The target is a PIN family toxin component of a toxin-antitoxin system from Bacteroidota.

Target sequence: MPHPGRLRLVVDTNIISYLLTSSFTSLVNGWRTGRFVVLFSEPQINELLDVLSRPRIRNRVPERIANTFITALRRNATRVETTSIVDVCRDKKDNFLLALAQDGLADLLITGDENLLVVERFGGTIILSPSEFTSAFN

Starting minibinder: EELSEEQLERIFERIARSIPDPELRRIFRELYRLAEEEREEGEDDSDYRILLLIVLIFAPAFI

The predicted pose of the binder on its target:
């Protein structure tokens, strides 16, 4: 019997300036309702924590609030240890996203990068543009 | 279908008003303004965009 589970997503953070379209609304709604789980690698999580520690941010964000963000990140981010070596794309950053997807058993990888989009599918992971994601899950 | 800056600001403000803690709401608005200032100045630094990603991905935890 099939068990509908939460879909496991890798999101390419390079598209953040475009995530504020209807694509991002679909992502947030699915995450809120438990339809999606967002996967992060340890380097990505460490980068997020490092940003919260930088003086320009720390001077504007009280320690209590920064701890709230860190707690929310740790509760809601699914951490994946990336151990695979992937050499499918020319860009090493793209290969790292594929390794994250493979090691995290991602169902979807959402990206605007054509080098990843031309791959279409990597193992069990379907690679979608933001607009394709919105069309499929709106 | 790209959103204008005015549309983006309206979306962020709607999210901000959904945050029940007034201090968190104020900090969220401040971080959005910092991200917009960096973008307007043409800076290649994506630190504030990454922080906005954190807030937007975890917005349900704040609402």
């Amino acid at each position: 019997m099939p068990h509908p589970g939460r879909l496991r997503l890798v999101v390419d953070t390079n598209i953040i300036s475009y995530l504020l379209t209807s694509s991002f609304t679909s992502l947030v709604n699915g995450w809120r309702t438990g339809r999606f789980v967002v996967l992060f690698s340890e380097p990505q999580i460490n980068e997020l924590l490092d940003v919260l520690s930088r003086p320009r941010i720390r001077n504007r964000v009280p320690e209590r609030i920064a701890n709230t963000f860190i707690t929310a990140l740790r509760r809601n981010a699914t951490r994946v240890e990336t151990t695979s070596i992937v050499d499918v794309c020319r860009d090493k950053k793209d290969n790292f996203l594929l390794a994250l997807a493979q090691d995290g058993l991602a169902d979807l990888l959402i990206t605007g990068d054509e080098n990843l989009l031309v791959v279409e599918r990597f193992g069990g992971t379907i690679i979608l543009s933001p607009s394709e994601f919105t069309s499929a899950f709106n | 279908e790209e959103l204008s800056e005015e549309q983006l600001e309206r979306i962020f403000e709607r999210i901000a008003r959904s945050i029940p803690d007034p201090e968190l709401r104020r900090i969220f608005r401040e971080l959005y303004r910092l991200a917009e200032e960096e973008r307007e100045e043409g800076e290649d630094d994506s630190d504030y965009r990454i922080l906005l990603l954190i807030v937007l991905i975890f917005a349900p935890a704040f609402i």

All structures and outcomes here are computed, not measured.

## Mutant 1: positions 46 and 50

The mutant with S to R at position 46 and I to V at position 50 is predicted to bind about as well as the starting binder, which remains the baseline. Neither can be placed reliably on the target, so there are no contacts to compare.

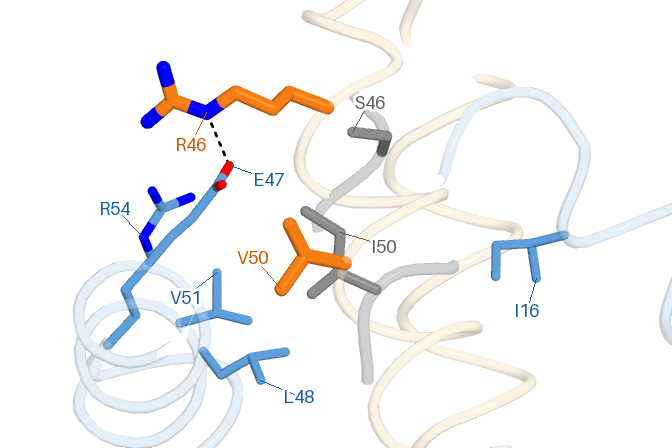
S to R at position 46 and I to V at position 50 (old gray, new orange), with target E47, V51 and R54 in blue. The close-ups each come from a single predicted structure, whose polar contacts are dashed; the text goes by what most predictions agree on, which may be fewer bonds.

## Mutant 2: position 60

The predicted effect of P to A at position 60 is favorable, and this becomes the baseline. The binder now takes a definite pose, with A60 against target W31. Proline disrupts helical hydrogen bonding, so alanine probably steadies the end of the binder's third helix.

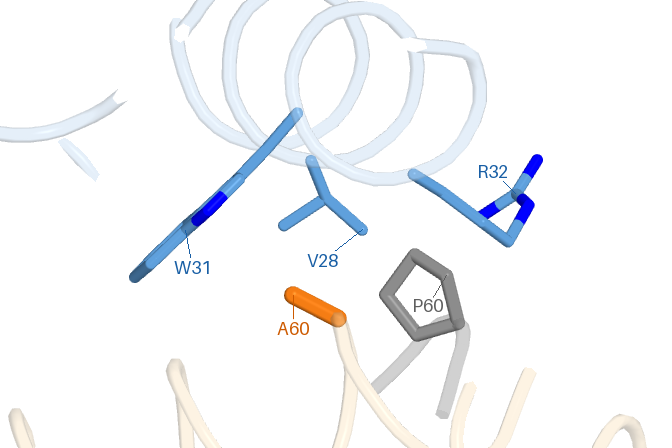
P to A at position 60, near target V28, W31 and R32.

## Mutant 3: position 50

With I to V at position 50, the modelled hold on the target is essentially unchanged, and the baseline stays. Both side chains touch target E47, L48 and V51, so isoleucine's extra carbon seems dispensable.

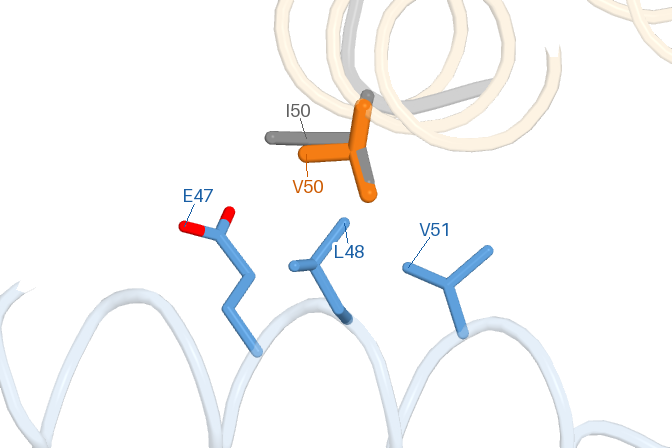
I to V at position 50, beside target E47, L48 and V51.

## Mutant 4: positions 30 and 52

Together, E to A at position 30 and L to M at position 52 are predicted to be neutral, and neither is kept. A30 gives up a salt bridge to target R60, while M52 keeps target L20 but loses I16 and S17. Those contacts appear expendable here, unless the edits offset each other.

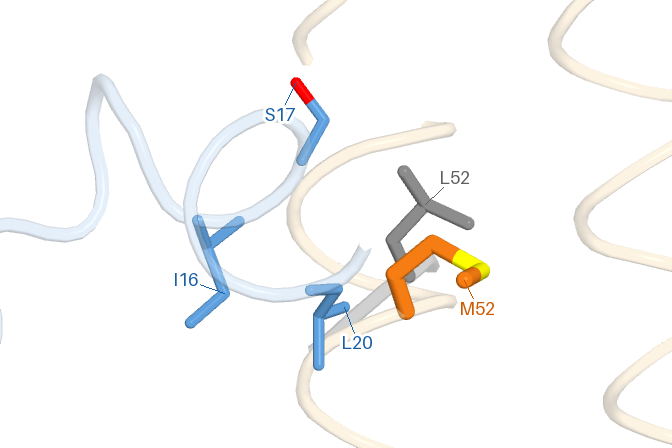
L to M at position 52, near target I16, S17 and L20.

## Mutant 5: positions 53 and 57

With L to Q at position 53 and I to L at position 57, predicted affinity decreases, and the pair is dropped. In the baseline, binder L53 meets target F40 and L48, and binder I57 meets target W31, L48, F69 and L73. The mutant has no reliable placement, so contacts cannot show which edit is responsible.

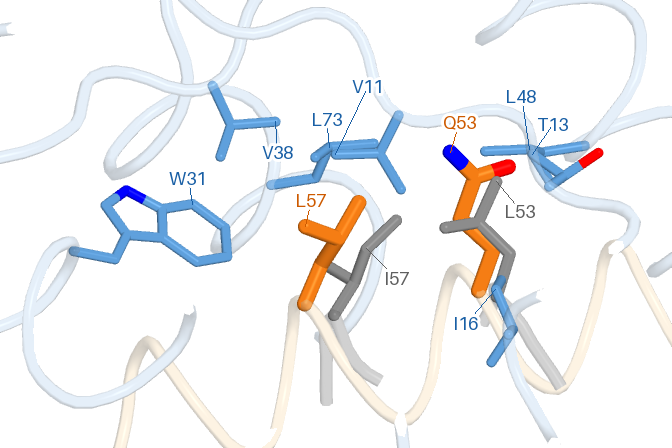
L to Q at position 53 and I to L at position 57, near target T13, W31 and L48.

## Mutant 6: positions 11 and 57

The mutant with I to R at position 11 and I to L at position 57 is predicted to bind better and becomes the baseline. Position 11, in the first helix, trades target T21 for L20. Binder L57 keeps target W31, L48 and F69 but leaves L73.

Elsewhere, binder L34, F58 and A60 gain target R56, I65 and V28, respectively, while binder E37 and L52 lose contacts. The interface seems to resettle, and this comparison cannot separate the edits.

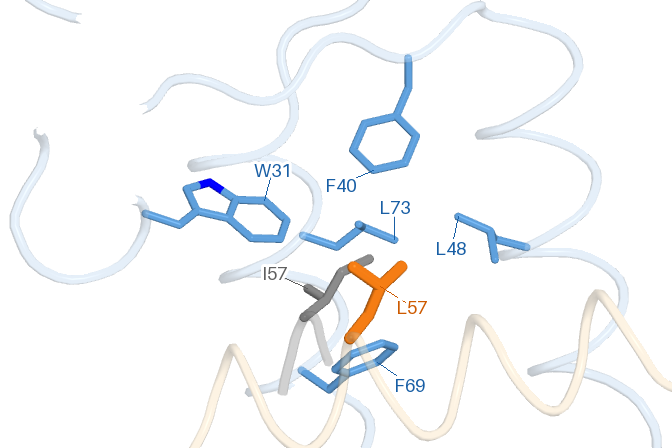
I to L at position 57, among target W31, F40, L48, F69 and L73.

## Mutant 7: position 41

The computed effect of E to V at position 41 is neutral, so the baseline stands. E41, in the binder's second helix, only grazes target R56, and valine finds no lasting partner. There is apparently little to lose, though binder L51 also slips off target V51.

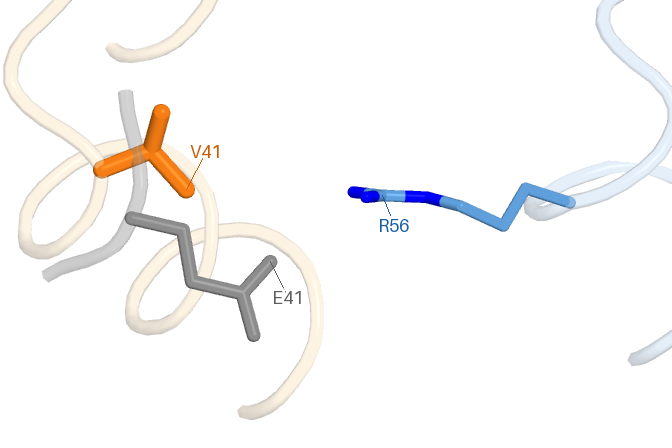
E to V at position 41, near target R56.

## Mutant 8: position 56

With L to Y at position 56, the predicted hold stays about the same, and leucine remains. Leucine touches target L20 and F24, whereas tyrosine keeps only F24, and some packing elsewhere lapses. The larger ring seems tolerated without adding anything.

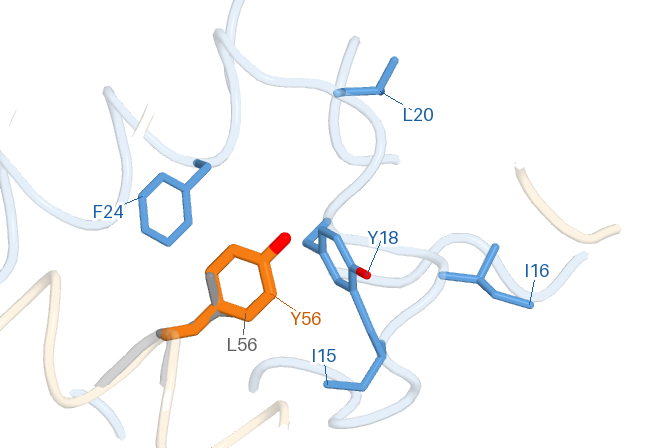
L to Y at position 56, near target I16, L20 and F24.

## Mutant 9: positions 37 and 52

Applied together, E to W at position 37 and L to I at position 52 are predicted to be detrimental and are discarded. W37 lies against target R56 but cannot form glutamate's salt bridge, and I52 loses target I16. The pose shifts, costing contacts with target L48, V61 and I65. Either the lost charge or isoleucine's branching near the helix backbone could contribute.

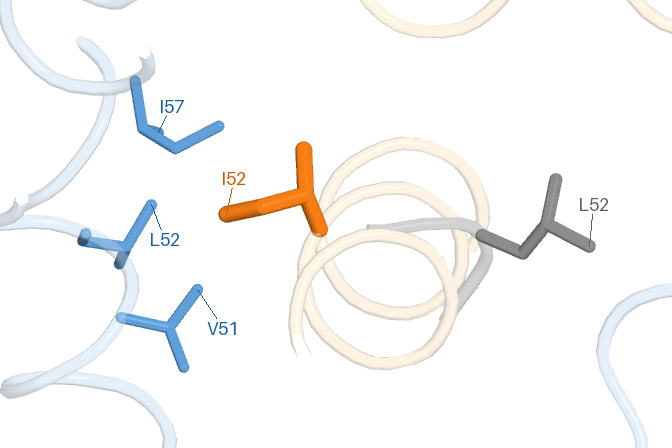
L to I at position 52, with the old binder laid onto the new pose, near target V51, L52 and I57.

## Mutant 10: position 53

With L to Q at position 53, predicted affinity increases, giving a new baseline. Both residues touch target T13 and L48, and binder L34 loses target R56, so the contacts do not explain the gain. A polar amide may suit the neighboring threonine.

This design differs from mutant 5 only by R11, so that arginine matters to the prediction when the binder carries Q53 and L57.

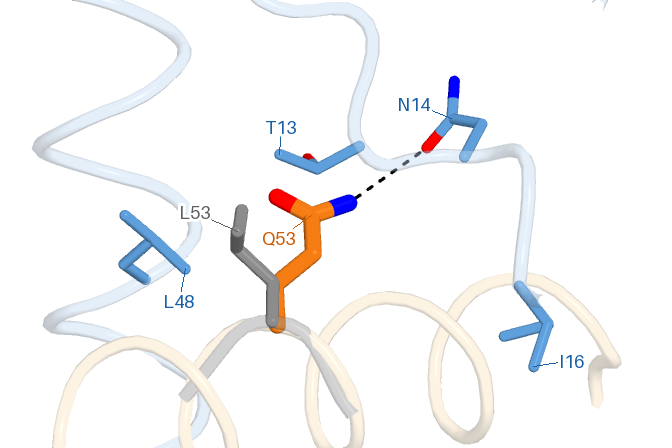
L to Q at position 53, near target T13, N14, I16 and L48.

## Mutant 11: position 47

The mutant with D to E at position 47 is expected to bind about as well and is not kept. Either acid forms a salt bridge with target R54. Binder L34 and R49 gain contacts and E41 loses its bridge to target R56, with no evident net effect.

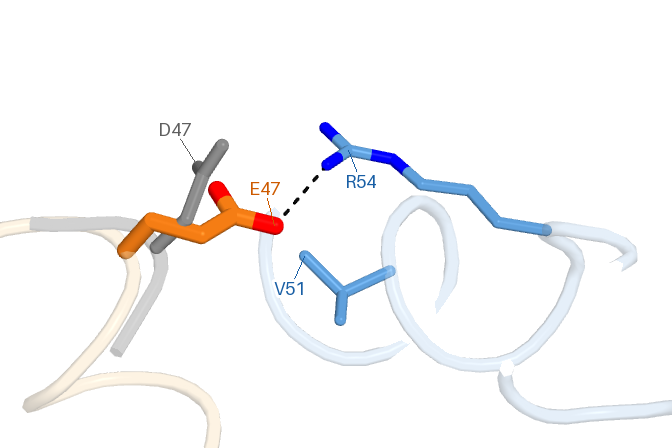
D to E at position 47, beside target V51 and R54.

## Mutant 12: positions 46 and 61

The predicted effect of S to R at position 46 with A to L at position 61 is favorable, and both enter the baseline. S46 has no stable partner, whereas R46 forms a salt bridge with target E47, despite the like charge of target R54 nearby. A61 only brushes the target, while L61 nestles among target W31, F69, A72, L73 and N76.

Binder E37 also gains a bridge to target R60. Both charge pairing and fuller hydrophobic packing are plausible causes, but neither edit is tested alone.

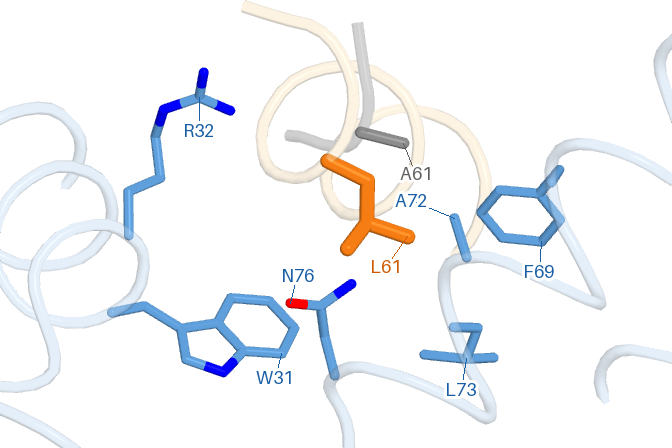
A to L at position 61, among target W31, F69, A72, L73 and N76.

## Mutant 13: position 24

With L to K at position 24, the modelled hold loosens, so leucine stays. Lysine still touches target I65, but a charge probably suits this nonpolar neighbor poorly. Binder E37 also loses its bridge to target R60, and binder F62 leaves target A72.

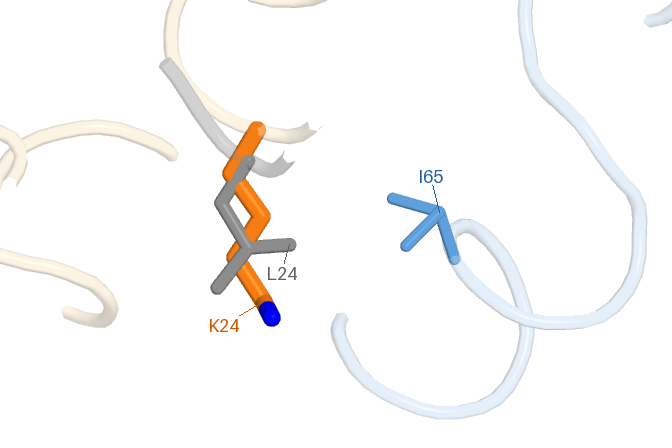
L to K at position 24, beside target I65.

## Mutant 14: position 47

Applied to the current baseline, D to E at position 47 is predicted to be neutral and is not adopted. The bridge to target R54 persists, and binder A59 picks up target F24. As in mutant 11, the acid's length seems unimportant.

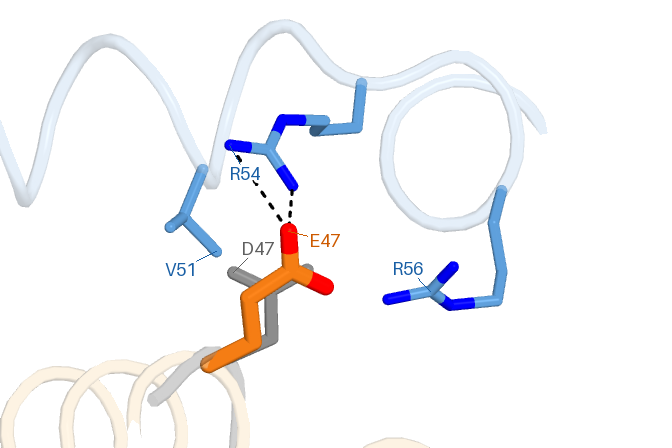
D to E at position 47, near target V51, R54 and R56.

## Mutant 15: position 1

With E to P at position 1, predicted affinity is maintained, and the baseline stays. Neither residue engages the target from this terminal loop, which likely explains the indifference.

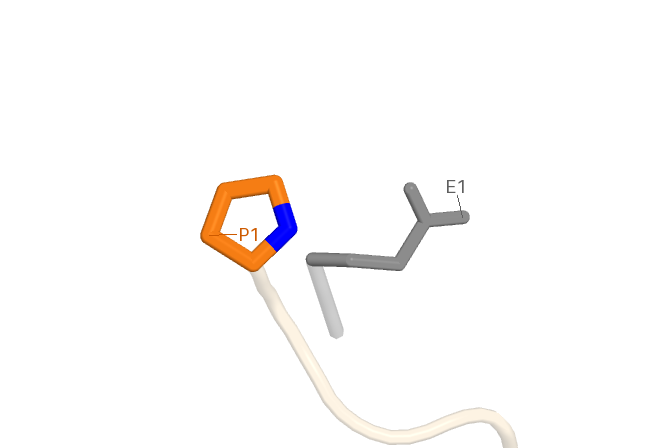
E to P at position 1, with no target residue close enough to draw.

## Mutant 16: position 12

The mutant with F to R at position 12 is predicted to bind about as well and is set aside. Arginine loses the ring's contact with target L20, while binder A59 and A60 gain target F24, perhaps compensating.

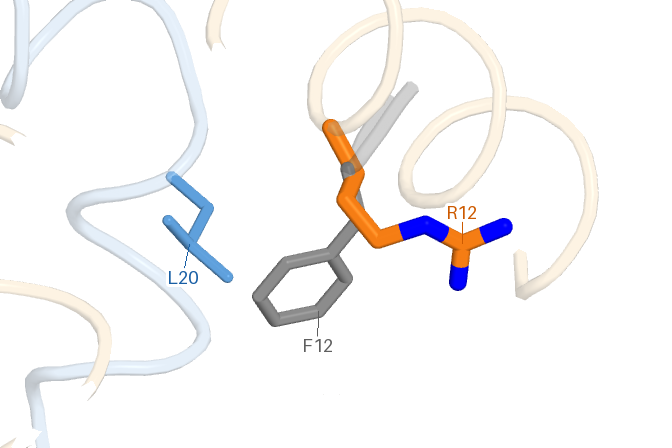
F to R at position 12, near target L20.

## Mutant 17: positions 34 and 53

The computed effect of L to E at position 34 with Q to W at position 53 is strongly unfavorable, and both are rejected. E34 keeps leucine's contacts with target I57 and R60 and adds salt bridges to R56 and R60. W53 reaches beyond target T13 to V11, I16, F40 and L48.

However, binder E30 and E37 lose their bridges to target R60. The new acid may compete with them, or tryptophan may crowd its site. More contacts need not mean a better interface.

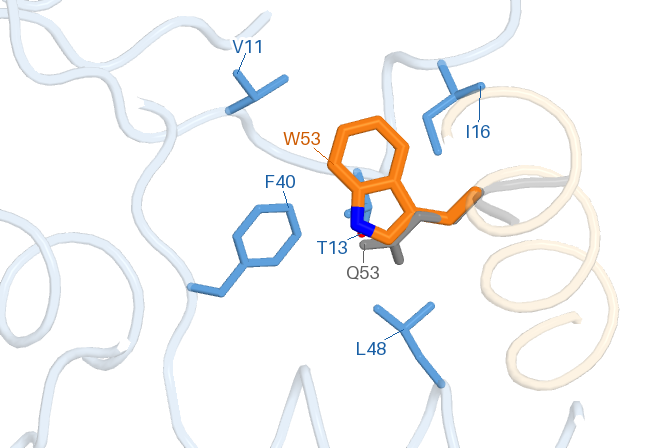
Q to W at position 53, among target V11, T13, I16, F40 and L48.

## Mutant 18: position 34

With L to G at position 34, the predicted hold loosens sharply, and leucine is retained. Leucine rests on target I57 and R60, whereas glycine scarcely reaches R60. Despite some new contacts elsewhere, binder I15 and I50 also lose packing. Glycine probably both leaves a gap and destabilizes the second helix.

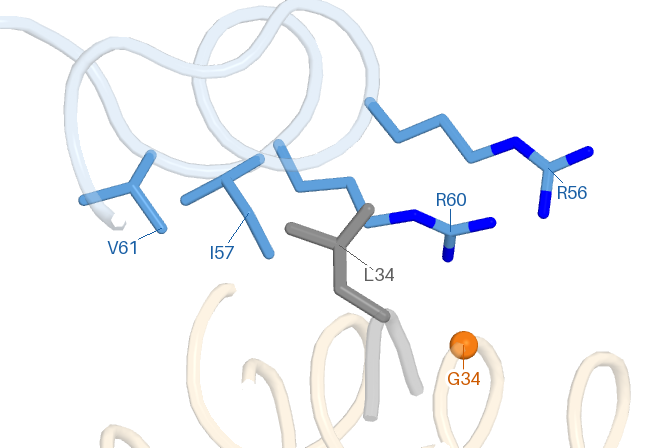
L to G at position 34, near target R56, I57, R60 and V61.

## Mutant 19: position 47

In this binder, D to R at position 47 is predicted to be detrimental and is dropped. Arginine touches target V51 and R54, but replaces the salt bridge to R54 with adjacent positive charges. Since glutamate is tolerated here, charge is the likely cause.

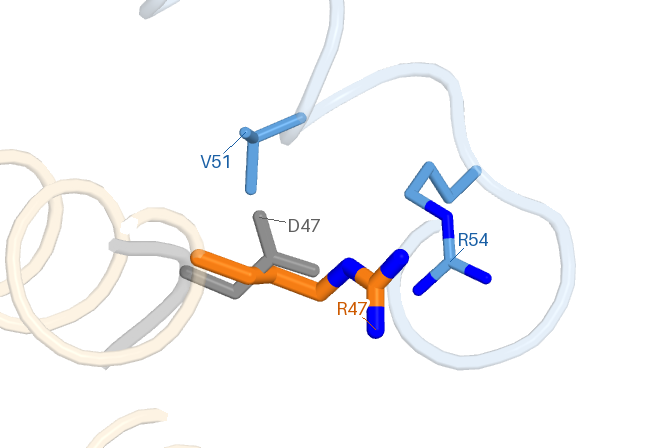
D to R at position 47, beside target V51 and R54.

## The final design and what the target wants

The best design is mutant 12, predicted to bind far better than the start. It carries R11, R46, Q53, L57, A60 and L61.

Final sequence: EELSEEQLERRFERIARSIPDPELRRIFRELYRLAEEEREEGEDDRDYRILLQIVLLFAALFI

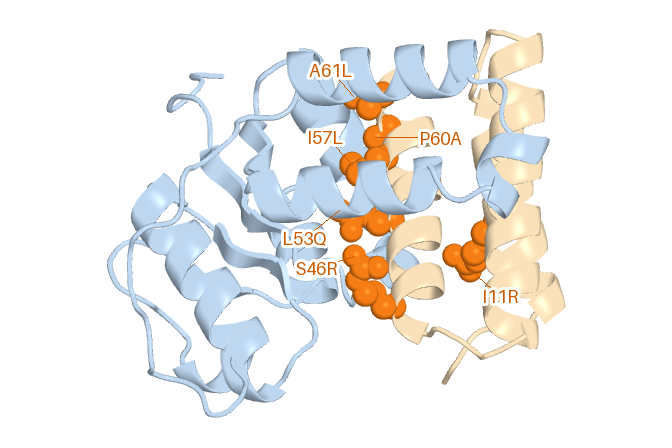
The final complex, with the target pale blue, the binder pale orange and side chains that differ from the start as orange spheres.

The predictions favor a largely hydrophobic face on the binder's third helix, where I50, I54, L57, F58 and L61 cover the target surface formed by W31, L48, V51, F69 and L73. They prefer alanine to proline at position 60 and, with binder R11 and L57 present, glutamine to leucine at position 53. On the second helix they favor leucine at positions 24 and 34, against target I65 and I57, respectively.

Around this core, the predictions favor complementary charges: an acid of either length at position 47 for target R54, and second-helix glutamates facing target R56 and R60, though not every bridge seems necessary. Binder R46 pairs with target E47, but its benefit is seen only together with binder L61.

The edits to avoid, by these predictions, are glycine at position 34, positive charge at positions 24 or 47, and the binder combinations E34 with W53 and W37 with I52.